Biochemist: Which surface of the target does this antibody Fv cover?

Structural biologist: A mostly helical patch, with adjoining loops, on a DUF3240 domain-containing protein from Methylococcaceae. The structures and binding changes all come from computed predictions, not measurements.

Biochemist: I'm numbering sequentially along each chain, without an antibody scheme.

The target is: MSDFVLLTLLAPPQLEDPLVDWLLSTPAIQGFSSQAASSHSSRTEGMSLNEQVAGRTRRIRFEAQLSADGLRDTLNVLRTDFRGSGIHYWVTPVLDVGGL

The starting Fv is: VH: QVQLQQWGAGLLKPSETLSLTCAVYGGSSSIYYWSWIRQPPGKGLEWIGEILNSGLIYYNPSLKSRVTMSVDTSKNQFSLKVSSVTAADTAVYFCARLTRPQSYMDVWGKGTTVTVSS VL: QSVLTQPPSASGTPGQRVSISCSGSSSNTDGDLVWWYQQLPGTAPKLLIFYNNKRPSGVPDRFSGSKSGTSASLAISGLRSEDEADYYCAAVDFSTDSTVFGTGTKVTVL

Predicted complex (target, then binder):
Amino acid sequence: MSDFVLLTLLAPPQLEDPLVDWLLSTPAIQGFSSQAASSHSSRTEGMSLNEQVAGRTRRIRFEAQLSADGLRDTLNVLRTDFRGSGIHYWVTPVLDVGGL
Amino acid sequence: QVQLQQWGAGLLKPSETLSLTCAVYGGSSSIYYWSWIRQPPGKGLEWIGEILNSGLIYYNPSLKSRVTMSVDTSKNQFSLKVSSVTAADTAVYFCARLTRPQSYMDVWGKGTTVTVSS
Amino acid sequence: QSVLTQPPSASGTPGQRVSISCSGSSSNTDGDLVWWYQQLPGTAPKLLIFYNNKRPSGVPDRFSGSKSGTSASLAISGLRSEDEADYYCAAVDFSTDSTVFGTGTKVTVL
Repeated sequence: MSDFVLLTLLAPPQLEDPLVDWLLSTPAIQGFSSQAASSHSSRTEGMSLNEQVAGRTRRIRFEAQLSADGLRDTLNVLRTDFRGSGIHYWVTPVLDVGGL
Repeated sequence: QVQLQQWGAGLLKPSETLSLTCAVYGGSSSIYYWSWIRQPPGKGLEWIGEILNSGLIYYNPSLKSRVTMSVDTSKNQFSLKVSSVTAADTAVYFCARLTRPQSYMDVWGKGTTVTVSS
Repeated sequence: QSVLTQPPSASGTPGQRVSISCSGSSSNTDGDLVWWYQQLPGTAPKLLIFYNNKRPSGVPDRFSGSKSGTSASLAISGLRSEDEADYYCAAVDFSTDSTVFGTGTKVTVL
């Protein structure tokens, strides 16, 4: 039974191009999508003055499908290459995958 | 392939500013680290700092107050400044590019010998 | 700052296997990745191993890396006279977001 996970990255917008290149070069990743997002938090670290007033920050969200077997190695490289960058990530299971 | 050439003043007096430049030739990936490393005579490697093309910069904490690195993308140049030098800054200074495993190249310059006189 | 400790020297005769350890505190092993560099006398370092156990193109397969917990190891099998060099491990210290080089090991071929 194949086992896939969804890696979701929420990143500062200036890291969009580096993350696209990183995702394209990562062997375990079969494909990904990106979209603009707003992050809502009471924490103000790394926020501009306008963002602090609005209580939100601009982000780019990536969703990448990858094999569960490649997850640990992929996360280790991500932590190394983007350490201290302000990227938040989470991993969710994928029940079924296909194309039409 | 990526090639690195480095240059800068090799003999300095105490309190001067060390300034080194590294030029990058050839193609590159957009995800890599540009780094400076030094090696005092007869001693091991000491990492000075690194910078990503995205502008993320990391410095060795013990040197952070005296060190500045920059990238000039229009000239494909990568620079190091170390202020207020002393004899302890005498070393061979290397520039390097660290690439992702799938992109294959860890490329080092040949080194620049820097001597700080007494 | 964190320290990656290596033995100061290692030796072997041609054809033997030599192993070099690289060990650090738990903060040095955050991120779980180690690099190995070879420095031939009078030259710049050269990447031998990345991401614990992967070899760049052009590095002979007699060089291998491994990692277990907080300790990493470089092995040179079939030792040759051209392997006489200094060897350094490196890792990221995530408490300072810095790269740390190991203390270095001089390999002598007897």

How does light-chain p.Asp32Ser affect the bound state?

Structural biologist: This CDR-L1 aspartate has no lasting target contact, and predicted stability is essentially unaltered. Serine finds no partner either, so the starting design remains the current lead.

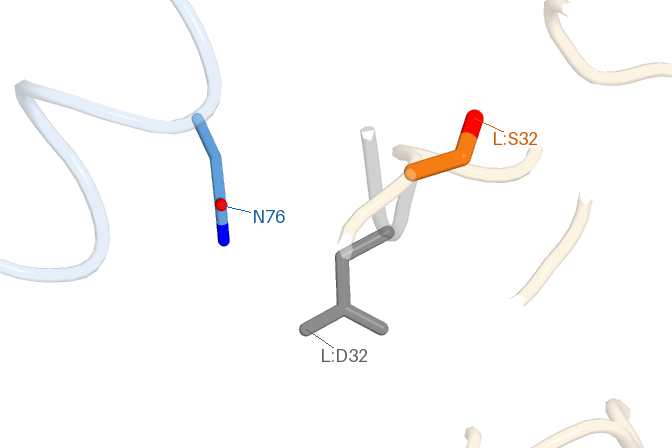
Light-chain p.Asp32Ser near target Asn76, with the old side chain gray, the new one orange and target residues blue. Throughout, dashed lines are the polar contacts of just the one model drawn; some don't hold up in repeat predictions, and the text doesn't count them.

Biochemist: What's the likely effect of light-chain p.Phe94His?

Structural biologist: Phe94, in CDR-L3, rests against target Arg79, Thr80 and Arg83. A large loss in binding is predicted. The mutant has no reliable placement, perhaps because the smaller, polar ring covers those side chains poorly.

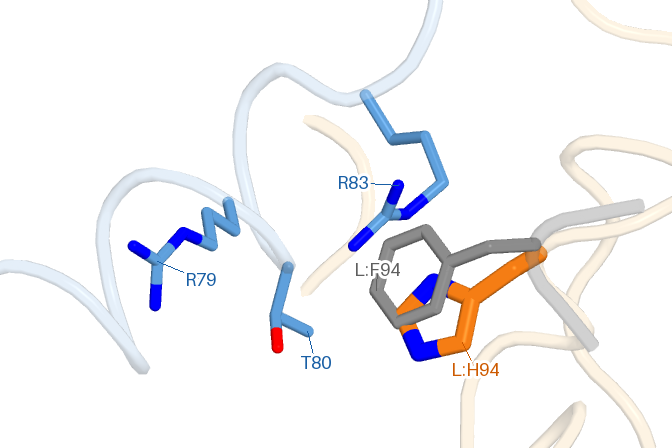
Light-chain p.Phe94His with target Arg79, Thr80 and Arg83.

Biochemist: Could heavy-chain p.Ser30Tyr boost binding?

Structural biologist: Ser30, in CDR-H1, has no regular partner, and predicted binding stays level. Tyrosine reaches target Asp21, but apparently that contact adds little.

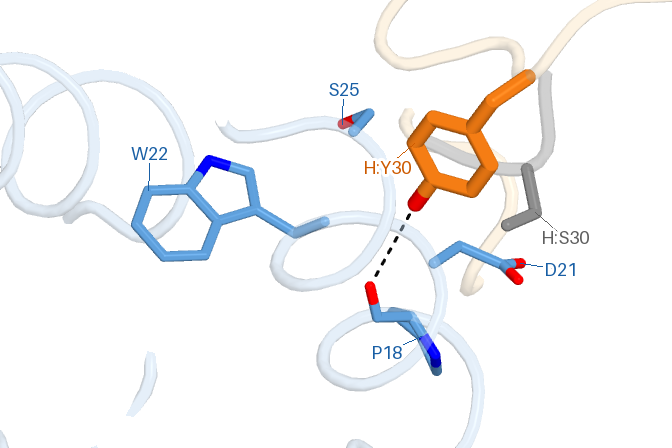
Heavy-chain p.Ser30Tyr near target Asp21 and Trp22, with the old binder overlaid on the new pose.

Biochemist: Does light-chain p.Phe94Tyr tighten or loosen the modelled complex?

Structural biologist: It alters the ring lying on target Arg79, Thr80 and Arg83, and the modelled complex loosens greatly. No dependable arrangement emerges, suggesting that even an added hydroxyl is hard to accommodate.

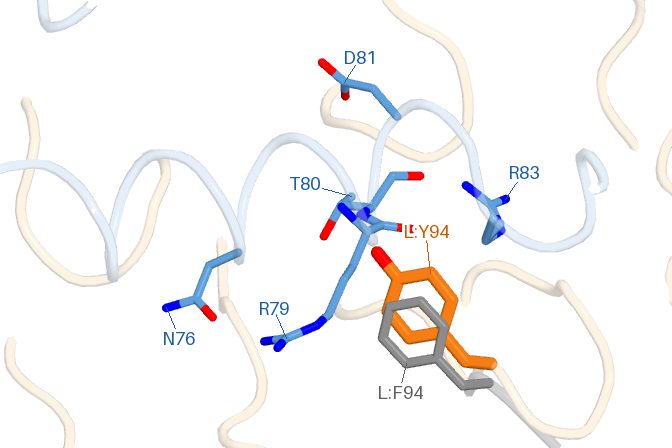
Light-chain p.Phe94Tyr overlaid on the earlier pose, with target Arg79, Thr80 and Arg83.

Biochemist: How would you categorise heavy-chain p.Tyr33Ile/p.Gln102Pro?

Structural biologist: Tyr33 touches target Asp81, while Gln102, in CDR-H3, hydrogen-bonds to the target's Ser25 backbone and touches its Pro27. The pair is predicted to be affinity-neutral. Neither replacement keeps those contacts, but the pose shifts. Target Asp81 gains packing from heavy-chain Arg100 and a hydrogen bond from light-chain Tyr51, which may compensate.

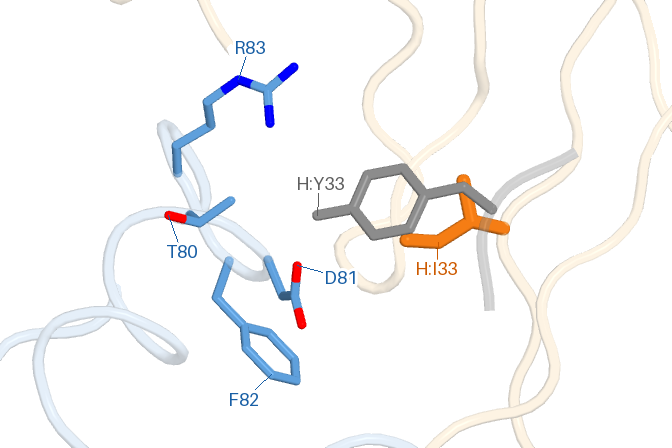
Heavy-chain p.Tyr33Ile with target Asp81, Phe82 and Arg83.

Biochemist: What does light-chain p.Ser98Arg do to the bound state?

Structural biologist: Ser98, in CDR-L3, only grazes target Arg83. The modelled bound state is strongly destabilised. Its geometry is uncertain, but a bulky cation might crowd the loop or repel that arginine.

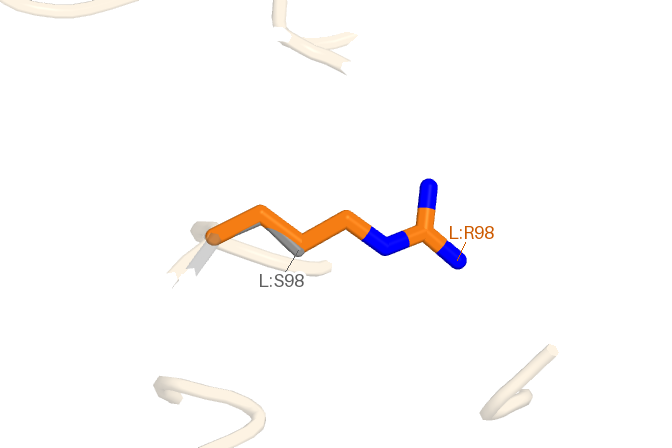
Light-chain p.Ser98Arg overlaid on the earlier pose.

Biochemist: What should we expect from heavy-chain p.Ile31Phe with light-chain p.Ser98Ala?

Structural biologist: Ile31, in CDR-H1, touches target Asp21, and Ser98 brushes target Arg83. A large gain in binding is predicted, making this the current lead. Phe31 meets target Trp22 and Phe82, heavy-chain Leu56 also reaches Phe82, and Ala98 has no lasting contact. Aromatic packing plausibly explains the gain, though neither change is tested alone.

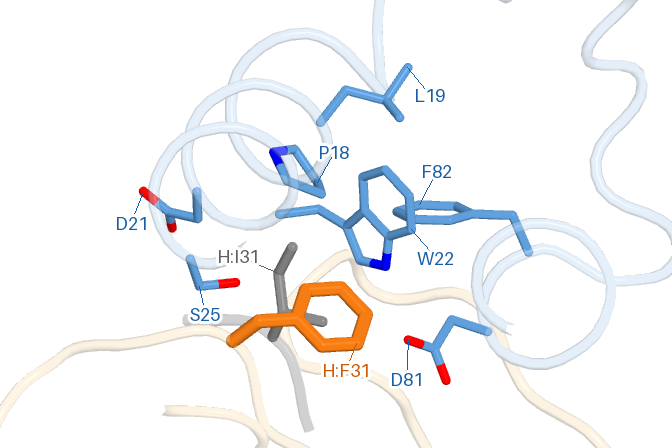
Heavy-chain p.Ile31Phe with target Asp21, Trp22 and Phe82.

Biochemist: Could light-chain p.Asp97Tyr strengthen binding?

Structural biologist: Asp97, in CDR-L3, lies against target Arg83 and hydrogen-bonds to it through its own backbone. Predicted binding falls sharply. The mutant cannot be placed reliably, so contacts offer no explanation.

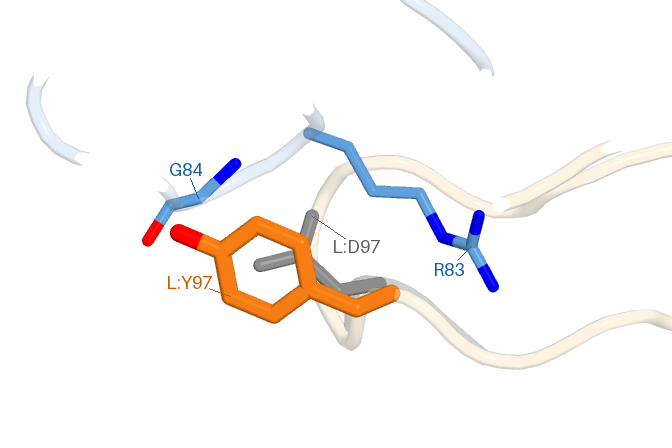
Light-chain p.Asp97Tyr overlaid on the earlier pose, with target Arg83 and Gly84.

Biochemist: Is the complex tighter or looser with heavy-chain p.Gly55Val?

Structural biologist: Gly55, in CDR-H2, makes no consistent contact. The modelled complex tightens, and this becomes the current lead. Valine reaches target Gln14 and Leu15, probably extending the nonpolar interface. Elsewhere, heavy-chain Pro101 replaces Phe31 and Arg100 against target Trp22, while Arg100 loses its hydrogen bond to target Ser25 and settles against target Asp81.

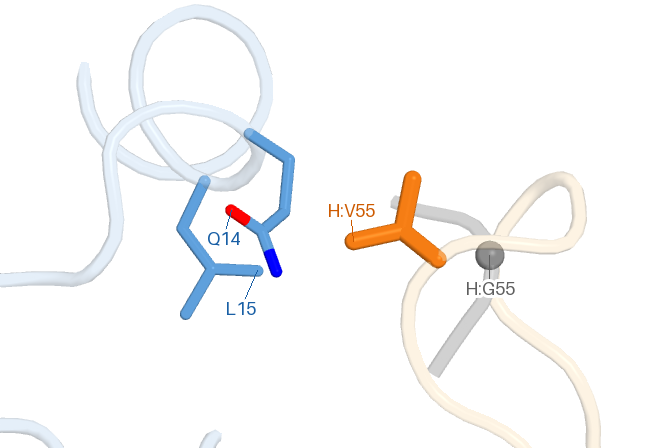
Heavy-chain p.Gly55Val with target Gln14 and Leu15.

Biochemist: How would you classify light-chain p.Asp32Pro/p.Val92Ala?

Structural biologist: In the current lead, Asp32 forms a salt bridge with target Arg79, and Val92, in CDR-L3, supports target Arg83. The pair is predicted to be strongly affinity-reducing. The bridge disappears and alanine hardly reaches Arg83; either could matter. Heavy-chain Leu56 also leaves target Phe82, although heavy-chain Gln102 picks up target Ser25.

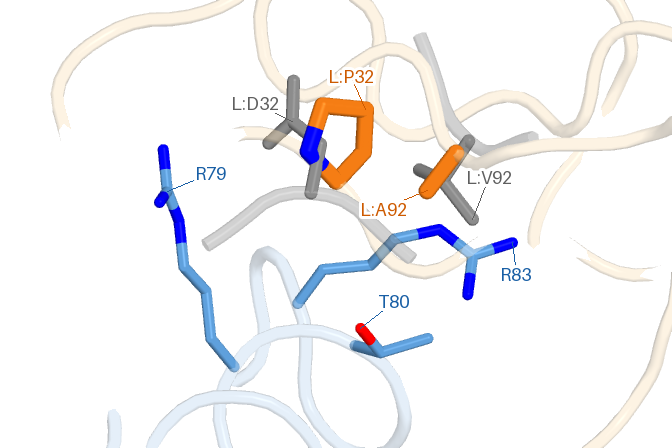
Light-chain p.Asp32Pro/p.Val92Ala with target Arg79, Thr80 and Arg83.

Biochemist: How does the bound state respond to heavy-chain p.Gln102Pro with light-chain p.Asp97Tyr?

Structural biologist: Gln102 touches target Pro27, and Asp97 holds target Arg83. Predicted stability is about the same. Proline loses its contact, while tyrosine keeps the packing and backbone hydrogen bond and adds target Gly84. Aspartate therefore seems dispensable here, but whether the tolerance comes from heavy-chain Pro102 or Val55 is unresolved.

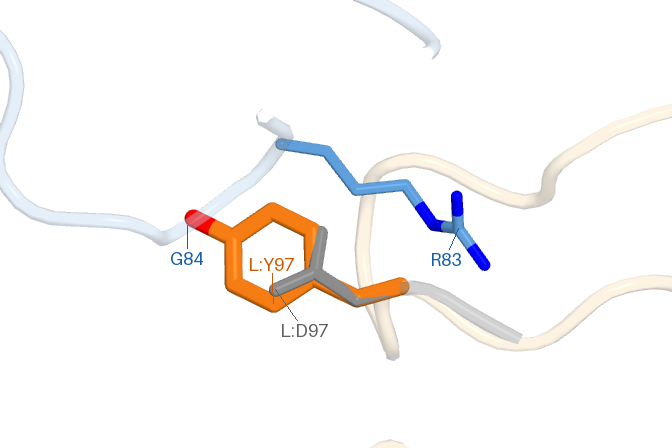
Light-chain p.Asp97Tyr with target Arg83 and Gly84.

Biochemist: What's the likely result of light-chain p.Phe94Asn?

Structural biologist: Phe94 still covers target Arg79, Thr80 and Arg83. A large loss in binding is expected. Asparagine makes no lasting contact, and the bridge from light-chain Asp32 to Arg79 goes too. Alongside histidine and tyrosine, this suggests a need for a wholly nonpolar ring.

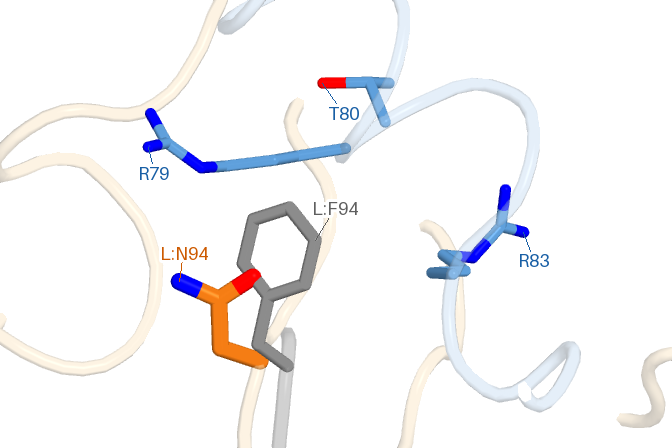
Light-chain p.Phe94Asn with target Arg79, Thr80 and Arg83.

Biochemist: Might heavy-chain p.Tyr58Asp boost binding?

Structural biologist: Tyr58, in CDR-H2, flanks target Arg83 and hydrogen-bonds to its backbone. Predicted binding drops. Aspartate scarcely reaches Arg83, so its charge seems a poor substitute for the ring's reach, even though heavy-chain Leu52 gains target Phe82 and light-chain Thr99 hydrogen-bonds to Arg83.

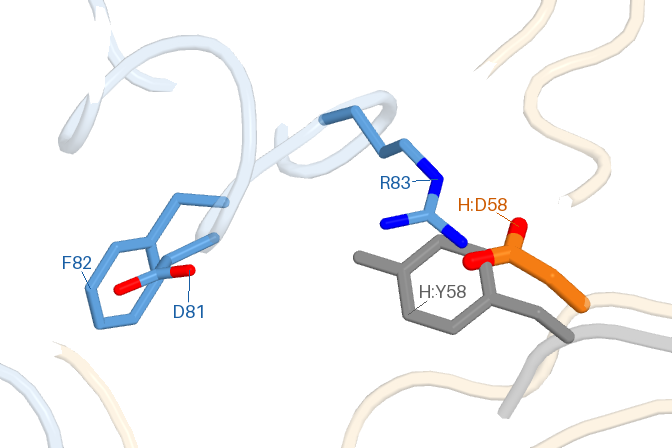
Heavy-chain p.Tyr58Asp with target Asp81, Phe82 and Arg83.

Biochemist: Does heavy-chain p.Tyr33Arg with light-chain p.Val92Glu tighten or loosen the complex?

Structural biologist: Tyr33 now hydrogen-bonds to the target's Asp81 backbone, and Val92 touches target Arg83. The modelled complex loosens considerably. Glu92 keeps that contact and adds a salt bridge, but Arg33 puts positive charge beside Arg83, and several heavy-chain contacts rearrange. Repulsion or the cost of burying glutamate could be responsible.

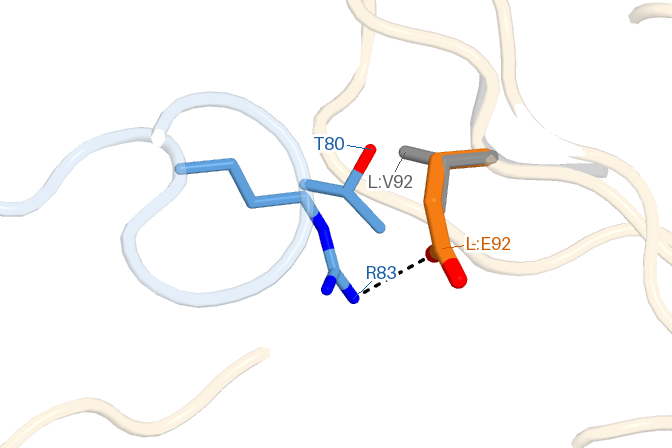
Light-chain p.Val92Glu with target Thr80 and Arg83.

Biochemist: Which category fits heavy-chain p.Arg100Gly with light-chain p.Leu33Lys?

Structural biologist: Arg100, in CDR-H3, forms a salt bridge with target Asp81, though it sits near target Arg83. Leu33, in CDR-L1, covers target Asn76, Val77 and Thr80. The prediction is strongly affinity-reducing, with no trustworthy pose. Losing the bridge or putting charge against Val77 might each contribute.

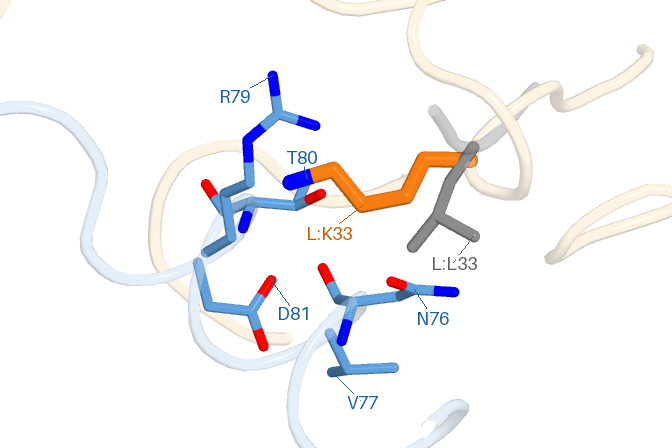
Light-chain p.Leu33Lys overlaid on the earlier pose, with target Asn76, Val77 and Thr80.

Biochemist: How would you characterise the impact of heavy-chain p.Leu56Met?

Structural biologist: Leu56, in CDR-H2, sits against target Leu15, Phe82 and Ser85. The modelled bound state is about equally stable. Methionine keeps the same partners, presumably because it is similarly sized and nonpolar. Leucine stays.

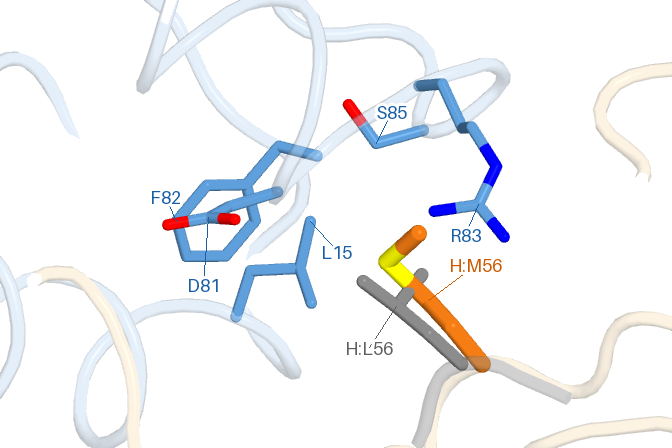
Heavy-chain p.Leu56Met with target Leu15, Phe82 and Ser85.

Biochemist: What effect is likely from light-chain p.Val92Tyr?

Structural biologist: Val92 lies against target Arg83. A large loss in binding is predicted, and no convincing pose remains. Tyrosine may be too bulky. The alanine and glutamate mutants also fit a preference for valine's size and chemistry, though each carries another change.

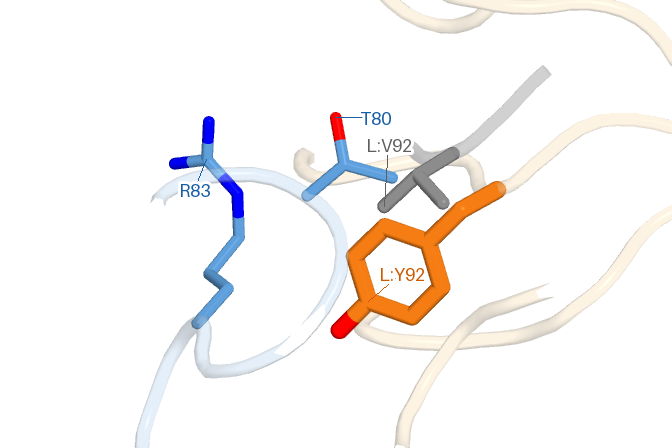
Light-chain p.Val92Tyr with target Thr80 and Arg83.

Biochemist: Could heavy-chain p.Trp34Asp boost binding?

Structural biologist: Trp34, in CDR-H1, has no consistent target contact. Predicted binding improves, so this becomes the current lead. Aspartate stays off the target too, but heavy-chain Phe31 gains packing against target Trp22, Asp81 and Phe82, while heavy-chain Pro101, Arg100 and Leu56 respectively lose theirs. The effect looks indirect, perhaps through loop reshaping.

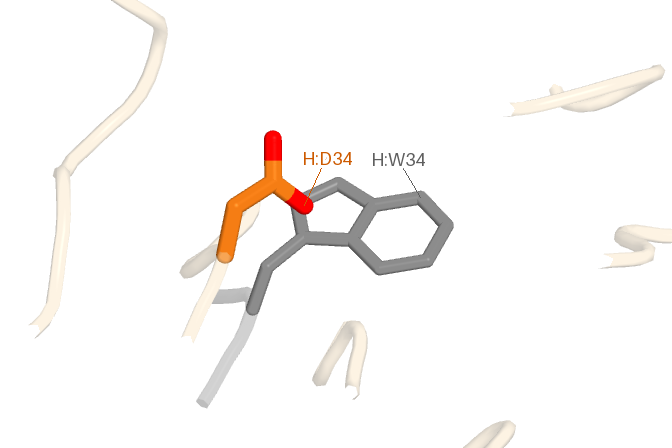
Heavy-chain p.Trp34Asp, with no target residue close enough to show.

Biochemist: Which design comes out best overall?

Structural biologist: That one, carrying heavy-chain p.Ile31Phe/p.Trp34Asp/p.Gly55Val and light-chain p.Ser98Ala. Its interface is confidently modelled, and its predicted binding is far better than the starting design's. Heavy-chain position 34 usually points into the domain's core, however, so folding needs checking.

Its sequence is: VH: QVQLQQWGAGLLKPSETLSLTCAVYGGSSSFYYDSWIRQPPGKGLEWIGEILNSVLIYYNPSLKSRVTMSVDTSKNQFSLKVSSVTAADTAVYFCARLTRPQSYMDVWGKGTTVTVSS VL: QSVLTQPPSASGTPGQRVSISCSGSSSNTDGDLVWWYQQLPGTAPKLLIFYNNKRPSGVPDRFSGSKSGTSASLAISGLRSEDEADYYCAAVDFSTDATVFGTGTKVTVL

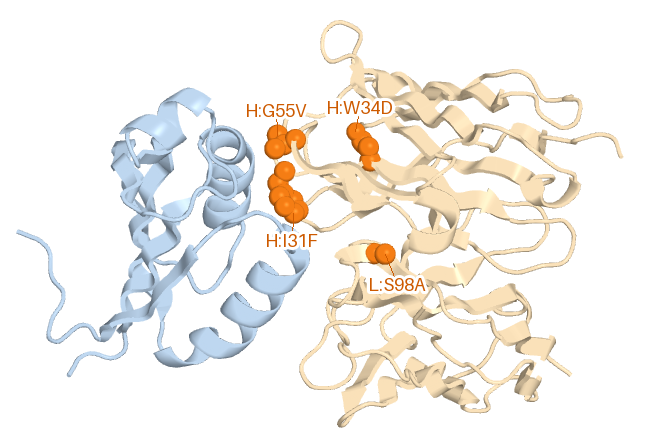
The final complex, with the target pale blue, the binder pale orange and the changed side chains as orange spheres.

Biochemist: So what does this target want from a binder?

Structural biologist: The predictions favor a close fit around target Arg83: phenylalanine at light-chain 94, compact valine at light-chain 92 and tyrosine at heavy-chain 58. Heavy-chain Glu50 supplies a salt bridge, and the backbone of light-chain 97 a hydrogen bond.

They also favor a nonpolar side chain at heavy-chain 55 beside target Leu15, with leucine or methionine at 56. Less directly, paired changes support an aromatic at heavy-chain 31 against target Trp22 and Phe82, heavy-chain Arg100 opposite target Asp81, and light-chain Leu33 over target Val77.

They argue against polar groups at light-chain 94, extra bulk at light-chain 92, new positive charge near target Arg83, and trading the packing around that arginine for an acidic side chain.